User: The target is PqqD, the peptide chaperone of pyrroloquinoline quinone biosynthesis, from Alphaproteobacteria: MRPERRRAFVTPASRPRLRRHVRLQFDPVRNAWALLSPERVFWPDEVSLDILRRCDGQATMGEMVSALAAEYDADEREVAADVTAFLQEWTDNLLVTL

The starting design is a nanobody: QVQLVESGGGLVQAGGSLRLSCTASGYTENIIEMAWYRQAPGKERELVAAITSGGTPNYADSVKGRFTISRDNTKNTVSLQMDSLKPEDTAVYYCNALQETRDRNSAYMFWGQGTQVTVSS

The two are predicted to dock like this:
Amino acid sequence: MRPERRRAFVTPASRPRLRRHVRLQFDPVRNAWALLSPERVFWPDEVSLDILRRCDGQATMGEMVSALAAEYDADEREVAADVTAFLQEWTDNLLVTL
Amino acid sequence: QVQLVESGGGLVQAGGSLRLSCTASGYTENIIEMAWYRQAPGKERELVAAITSGGTPNYADSVKGRFTISRDNTKNTVSLQMDSLKPEDTAVYYCNALQETRDRNSAYMFWGQGTQVTVSS
Repeated sequence: MRPERRRAFVTPASRPRLRRHVRLQFDPVRNAWALLSPERVFWPDEVSLDILRRCDGQATMGEMVSALAAEYDADEREVAADVTAFLQEWTDNLLVTL
Repeated sequence: QVQLVESGGGLVQAGGSLRLSCTASGYTENIIEMAWYRQAPGKERELVAAITSGGTPNYADSVKGRFTISRDNTKNTVSLQMDSLKPEDTAVYYCNALQETRDRNSAYMFWGQGTQVTVSS
């Protein structure tokens, strides 16, 4: 019997990575980038795509927040809240590992 | 829980025609798209044609004007009419269906087992 999986929480030290067999691929029917898994497809918006492209297992969440805040000329606290929420949702859907 | 069964593959001479069919069964509510993909030996699986539940088709450039996708929503069947076939169309053809999730920001993906199409020169 497997123990129940504990929910992983996003922290500034987390190094998010797309899970095995999860990838970004262009969807020509919708003319949009898709996040593909073995069982599901998602169609992330432009900002979500920028976050997902940074999920390489090397950058920390904190580093992503700093880079995105600079790129969008945005407040780091607001960016941190948004990035945390996005990453938490994808982690909960088994698309990202921390 | 959607099962897809393909039929209609086979061997045909270049310039000939084939019609593929795929029927979805099981819990088939909210299938928003059905498609045909193909995979030749040593190559990645590629989209050939897709059609939305509303009947809007999309085609890969390599098959435009030669292939026609159609869908019967009442029978949950998608068909691919393949005309003017070329040896480079030789591949295993896979039926695909997307079933939209309740929150409508994603879809479940289902695949058939594939049917072989071989075009001889």

How does it sit on the target?

Model: Its CDR3 loop lies along a target strand, with backbone hydrogen bonds from binder Ala107 to target Val41 and from binder Met109 to target Glu39. Around these, the binder's Leu98, Ser106 and Tyr108 cover the target stretch from Arg40 to Trp43. At a neighbouring target loop, binder Leu47 rests on Pro28, while Glu33, Ala50 and Asn58 gather around the target's Val29.

Numbering runs sequentially along each chain and follows no antibody scheme. All structures and outcomes here are computed predictions, not experimental measurements.

User: What happens with Ala107Phe and Tyr108Gln in the binder?

Model: This variant scores far below the starting design. Ala107 originally lies against target Trp43 and Tyr108 against target Arg40, but the variant cannot be placed reliably, so there are no new contacts to compare. The start remains the working design, the base for the next edits.

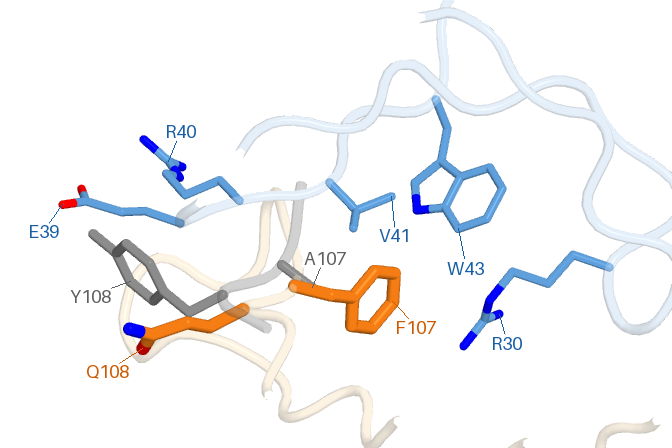
Ala107Phe and Tyr108Gln, with old side chains in gray, new ones in orange, and target residues including Arg40, Val41 and Trp43 in blue. The close-ups each come from a single predicted structure, whose polar contacts are dashed; the text counts only contacts that most of the models share.

User: What about Asn58Gly with Tyr108Asp?

Model: The variant is a better predicted binder and becomes the working design. Both edited positions lose contact: Gly58 only grazes target Pro28 and Val29, and Asp108 only grazes Glu39 and Arg40. The binder's framework gains, however. Tyr37 meets target Leu36, the Arg45 backbone hydrogen-bonds to target Arg23, and Trp111 bonds to the backbone of target Pro38. Smaller side chains may let the nanobody settle differently, though neither edit can take sole credit.

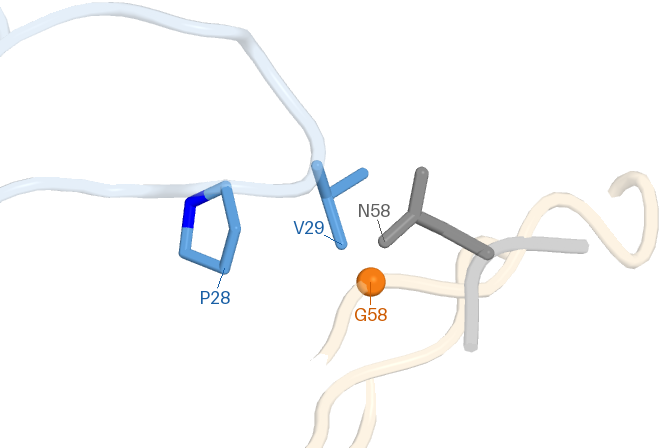
Asn58Gly beside target Pro28 and Val29.

User: And Gly58Thr with Met109Ser?

Model: These edits are expected to hurt badly. Thr58 gains contact with target Pro28 and Val29. Ser109 keeps the backbone bond to target Glu39 but loses methionine's packing against Leu36, Glu39, Arg40 and Val41, and binder Tyr37, Arg45 and Leu98 lose contacts too. Removing a long nonpolar side chain is a plausible cause, but the threonine may contribute.

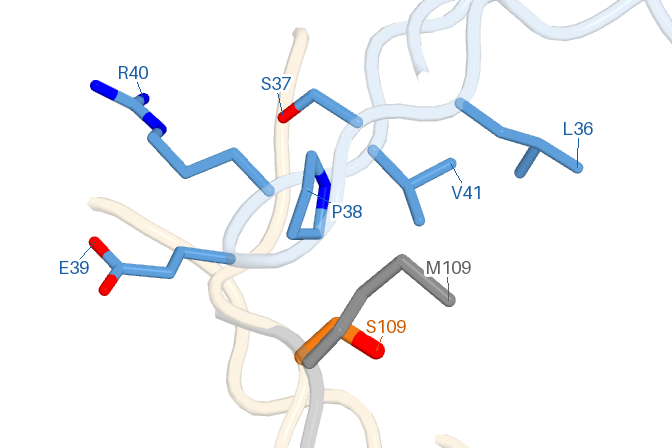
Met109Ser with the target stretch from Leu36 to Val41.

User: How do Gly58Tyr and Ala107Leu fare?

Model: They give a far poorer predicted binder. Small residues beside target Val29 and Trp43 both become bulky, and no dependable binding arrangement emerges. Crowding is possible at either site.

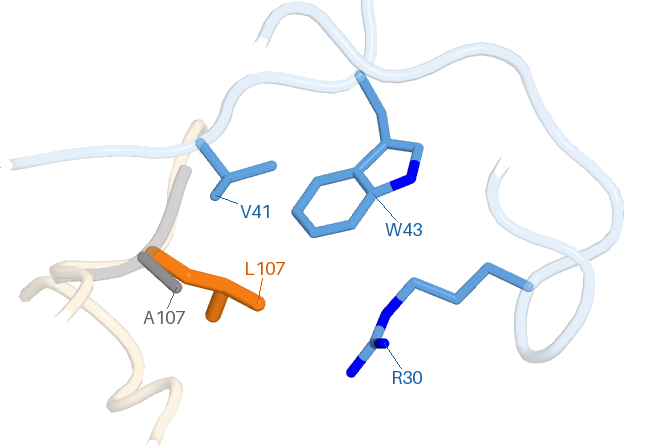
Ala107Leu near target Arg30, Val41 and Trp43.

User: What do Ala107Tyr and Asp108His do?

Model: Together they score far below the working design. Ala107's bond to target Val41 and Asp108's light contact with Arg40 give way to an uncertain placement. Extra bulk at the strand or lost negative charge near the arginine could each matter.

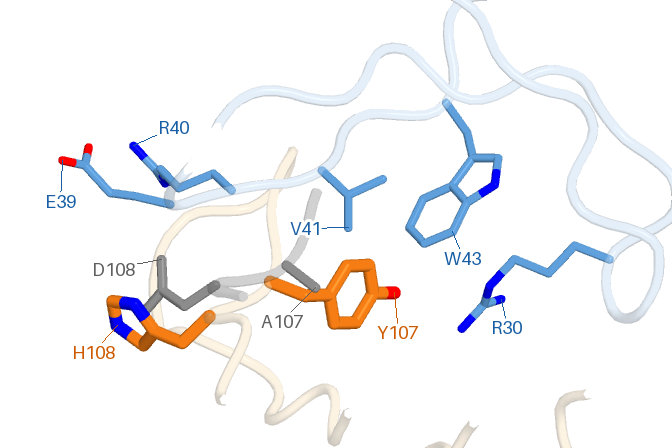
Ala107Tyr and Asp108His with target Glu39, Arg40, Val41 and Trp43.

User: What about Ser106Val alone?

Model: It is expected to help, and it joins the working design. Ser106 lies against target Phe42, whereas valine reaches both Phe42 and Arg40. Its branched, nonpolar side chain probably suits the aromatic ring and the hydrocarbon part of the arginine, and valine generally favors an extended backbone.

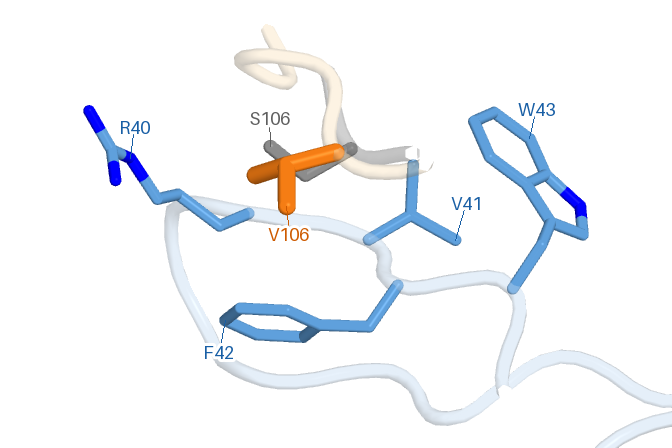
Ser106Val alongside target Arg40, Val41, Phe42 and Trp43.

User: And Ile32Thr with Ala107Val?

Model: This variant is a much poorer predicted binder. Beforehand, Ile32 just brushes target Arg30 and Ala107 sits against Trp43; afterwards the complex is too uncertain to read. Even valine may be too large at 107, although the CDR1 edit could also disturb its own loop.

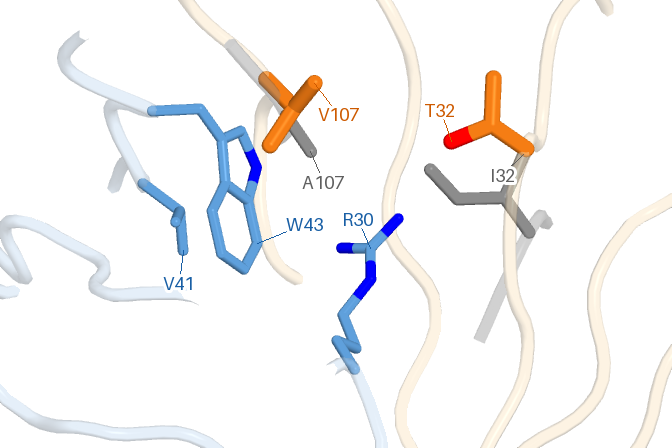
Ala107Val and Ile32Thr with target Arg30, Val41 and Trp43.

User: How about Tyr59Asp with Met109Phe?

Model: The pair scores far below the working design. Phe109 touches the same target residues as methionine and keeps the backbone bond to Glu39, while position 59 stays at the fringe of target Pro28. The contacts do not explain the drop.

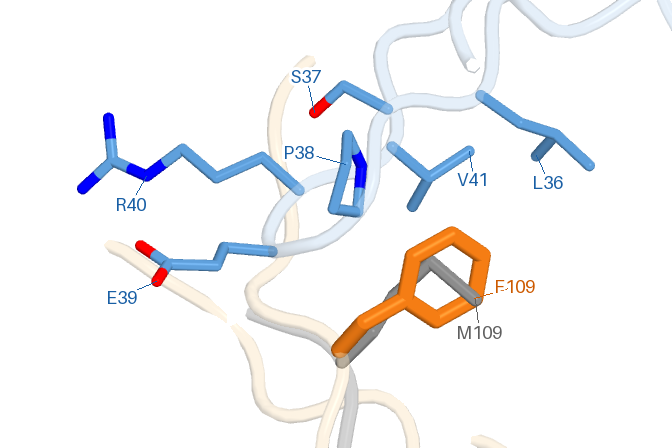
Met109Phe with target Leu36 through Val41.

User: What does Ala107Tyr do by itself?

Model: It is expected to hurt severely. Alanine bonds through its backbone to target Val41 and nestles against Trp43, but with tyrosine the nanobody finds no reliable position. Here the loss belongs to one edit. A likely reading is that backbone pairing holds this residue too close to the target to accommodate a large ring.

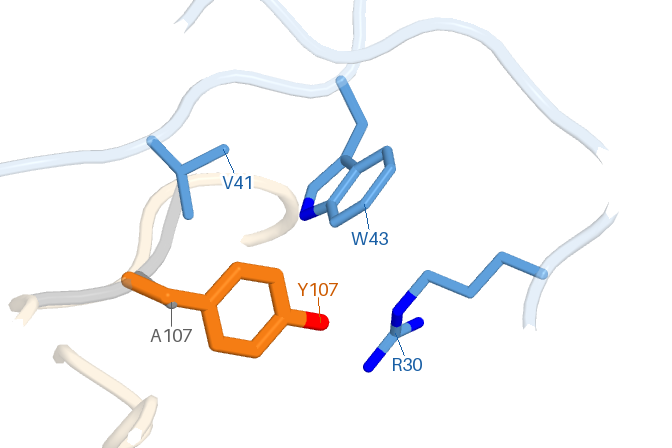
Ala107Tyr beside target Arg30, Val41 and Trp43.

User: And Thr56Glu with Gly58Asp?

Model: The result is a far poorer predicted binder. Thr56 and Gly58 skim the target's loop at Pro28 and Val29, and the variant yields no trustworthy complex. That nonpolar patch offers little to compensate for carboxylates, and nearby target Asp27 might repel them.

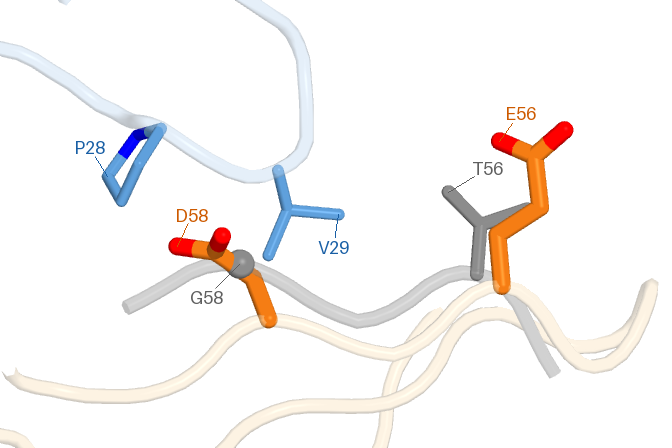
Gly58Asp and Thr56Glu near target Pro28 and Val29.

User: What if Gly58Asn and Val106Ser restore those starting residues?

Model: That variant scores far below the working design. Asn58 meets target Pro28, and Ser106 still reaches Arg40 and Phe42. But the framework loses its hydrogen bonds to target Gln25 and Arg23, and binder Leu47 leaves Pro28. This suggests that the pair affects how the whole nanobody sits.

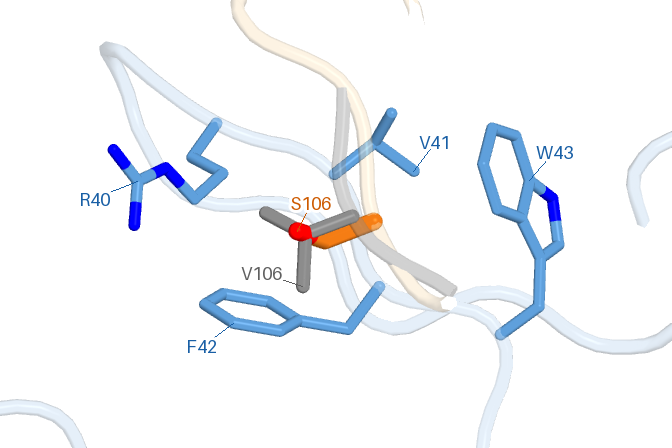
Val106Ser with target Arg40 through Trp43.

User: What about Thr56Gly?

Model: It scores about level with the working design, which keeps Thr56. Either residue makes only glancing contact with target Val29, so this side chain seems to contribute little.

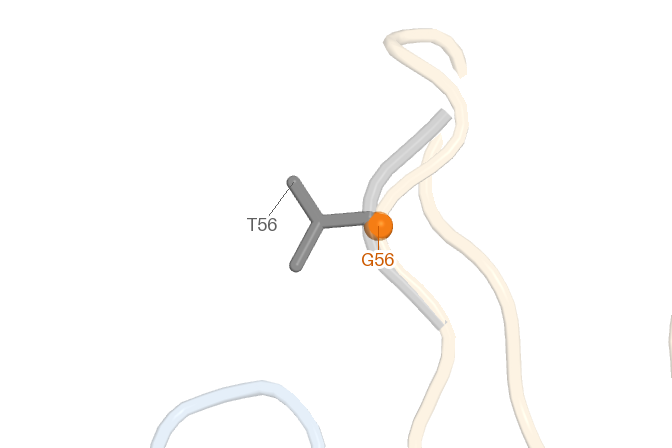
Thr56Gly, with no target residue near enough to be drawn.

User: How do Glu33Asn and Leu98Ile fare?

Model: They are expected to hurt greatly. Glu33 forms a salt bridge with target Arg30 and leans on Val29; neutral Asn33 loses the bridge and scarcely reaches the valine. Ile98 retains leucine's contacts with target Val41 and Trp43, while binder Val106 loses Arg40. The missing charge pair is a reasonable suspect, though isoleucine's different branching may also count.

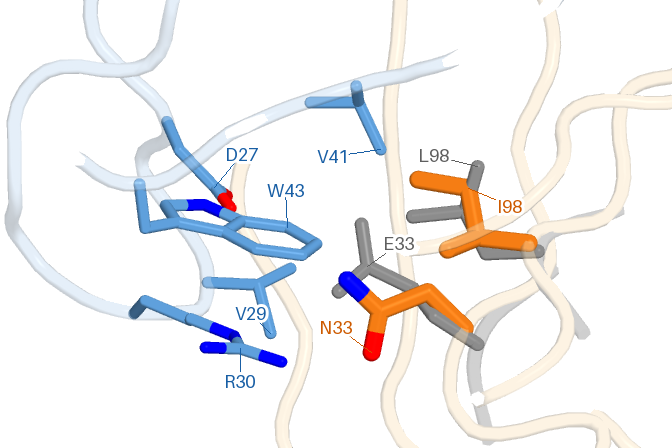
Leu98Ile and Glu33Asn with target Asp27, Val29, Arg30, Val41 and Trp43.

User: And Ile51Val with Leu98Phe?

Model: Predicted binding is about unchanged, and neither edit is carried forward. Position 51 remains marginal to target Val29. Phe98 covers target Val41 and Trp43 as leucine does, although binder Met109 loses touch with Val41. The site appears to tolerate a larger hydrophobic residue, at least in this pairing.

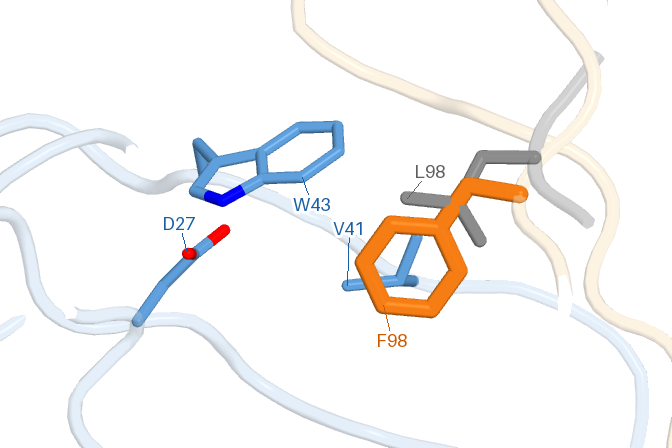
Leu98Phe near target Asp27, Val41 and Trp43.

User: What does Gly58Ser do?

Model: It makes a poorer predicted binder. Serine, like glycine, only skims target Pro28 and Val29, so the contacts offer no explanation. Glycine's backbone freedom or its lack of a side chain may be what matters.

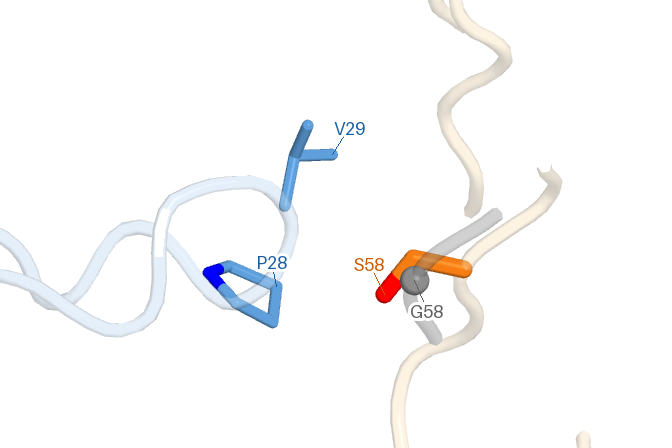
Gly58Ser beside target Pro28 and Val29.

User: How about Glu33Asp with Thr52Ser?

Model: This variant scores above the working design and replaces it. Asp33 preserves the salt bridge to target Arg30 and remains near the like charge of Asp27. Both shorter side chains draw back from target Val29, against which Glu33 and Thr52 were packed. The pair may ease the fit around that loop while keeping the charge interaction, but their separate effects are unknown.

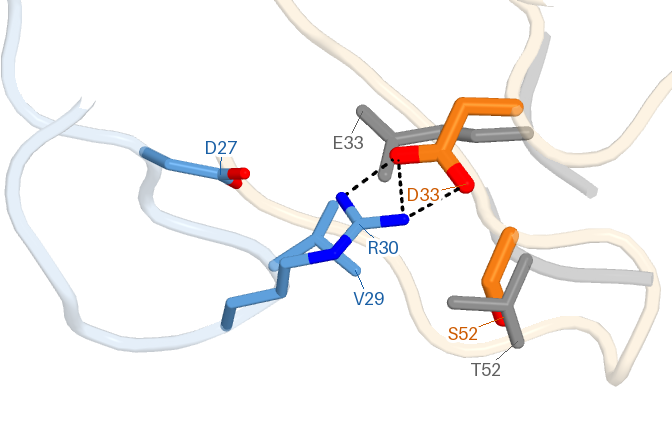
Glu33Asp and Thr52Ser with target Asp27, Val29 and Arg30.

User: And Gly58Trp?

Model: It is expected to hurt. Tryptophan rests against target Pro28, which glycine hardly reaches, but binder Tyr37 loses its packing with target Leu36. The local gain may come at the cost of the framework's fit.

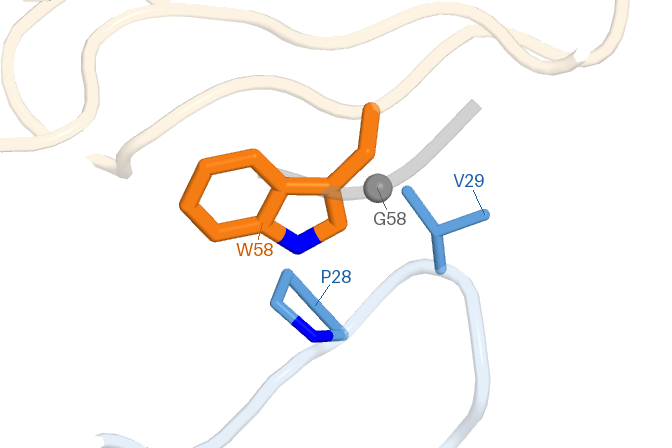
Gly58Trp next to target Pro28 and Val29.

User: What about Gly58Tyr with Ala107Phe?

Model: The variant scores far below the working design. Rings replace the glycine near target Pro28 and the alanine against Trp43, and the binder's position becomes uncertain. This agrees with the single aromatic edits at both sites, without showing which dominates here.

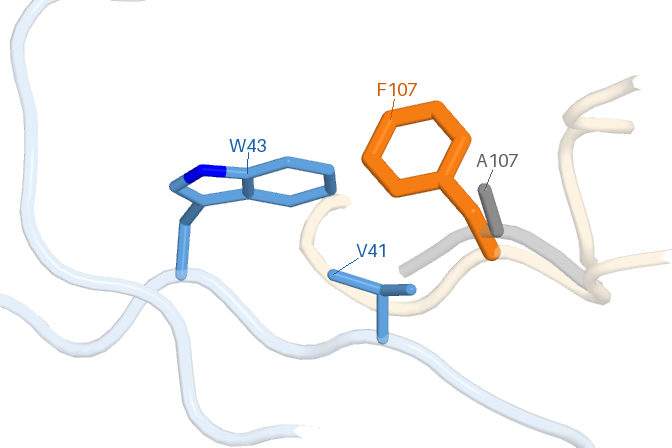
Ala107Phe with target Val41 and Trp43.

User: Which design comes out best overall?

Model: It is the one carrying Glu33Asp, Thr52Ser, Asn58Gly, Ser106Val and Tyr108Asp: QVQLVESGGGLVQAGGSLRLSCTASGYTENIIDMAWYRQAPGKERELVAAISSGGTPGYADSVKGRFTISRDNTKNTVSLQMDSLKPEDTAVYYCNALQETRDRNVADMFWGQGTQVTVSS

It is a far better predicted binder than the start, and its interface is modelled with confidence.

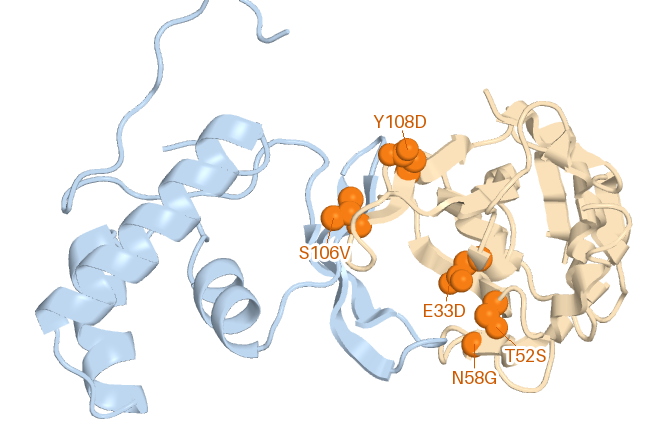
The whole final complex, with the target in pale blue, the binder in pale orange and side chains that differ from the start as orange spheres.

User: What does this target want from a binder?

Model: The predictions favor a CDR3 paired along the target's strand, with the backbones of binder Asn105, Ala107 and Met109 bonded to target Trp43, Val41 and Glu39, respectively. Nonpolar side chains support that pairing: valine at 106 against target Arg40 and Phe42, a small alanine at 107 against Trp43, flexible methionine at 109 reaching Leu36, and leucine, or perhaps phenylalanine, at 98 over Val41 and Trp43.

They also favor acidic residues facing the target's arginines, with binder Asp33 bridging to Arg30 and, in the final model, Asp108 to Arg40. Near target Pro28 and Val29, glycine is preferred at binder position 58, and serine at 52 does well alongside Asp33. The framework completes the interface, with Tyr37 at target Gln25 and Leu36, Arg45 at Arg23, Leu47 at Pro28 and Trp111 at Pro38.

The clearest things to avoid are a large side chain at 107 and replacing Gly58. Paired edits also argue, less directly, against neutralizing position 33, replacing Met109 or adding acids to CDR2. Extra contact at one residue is no sure gain in predicted binding, especially when the framework loses contact elsewhere.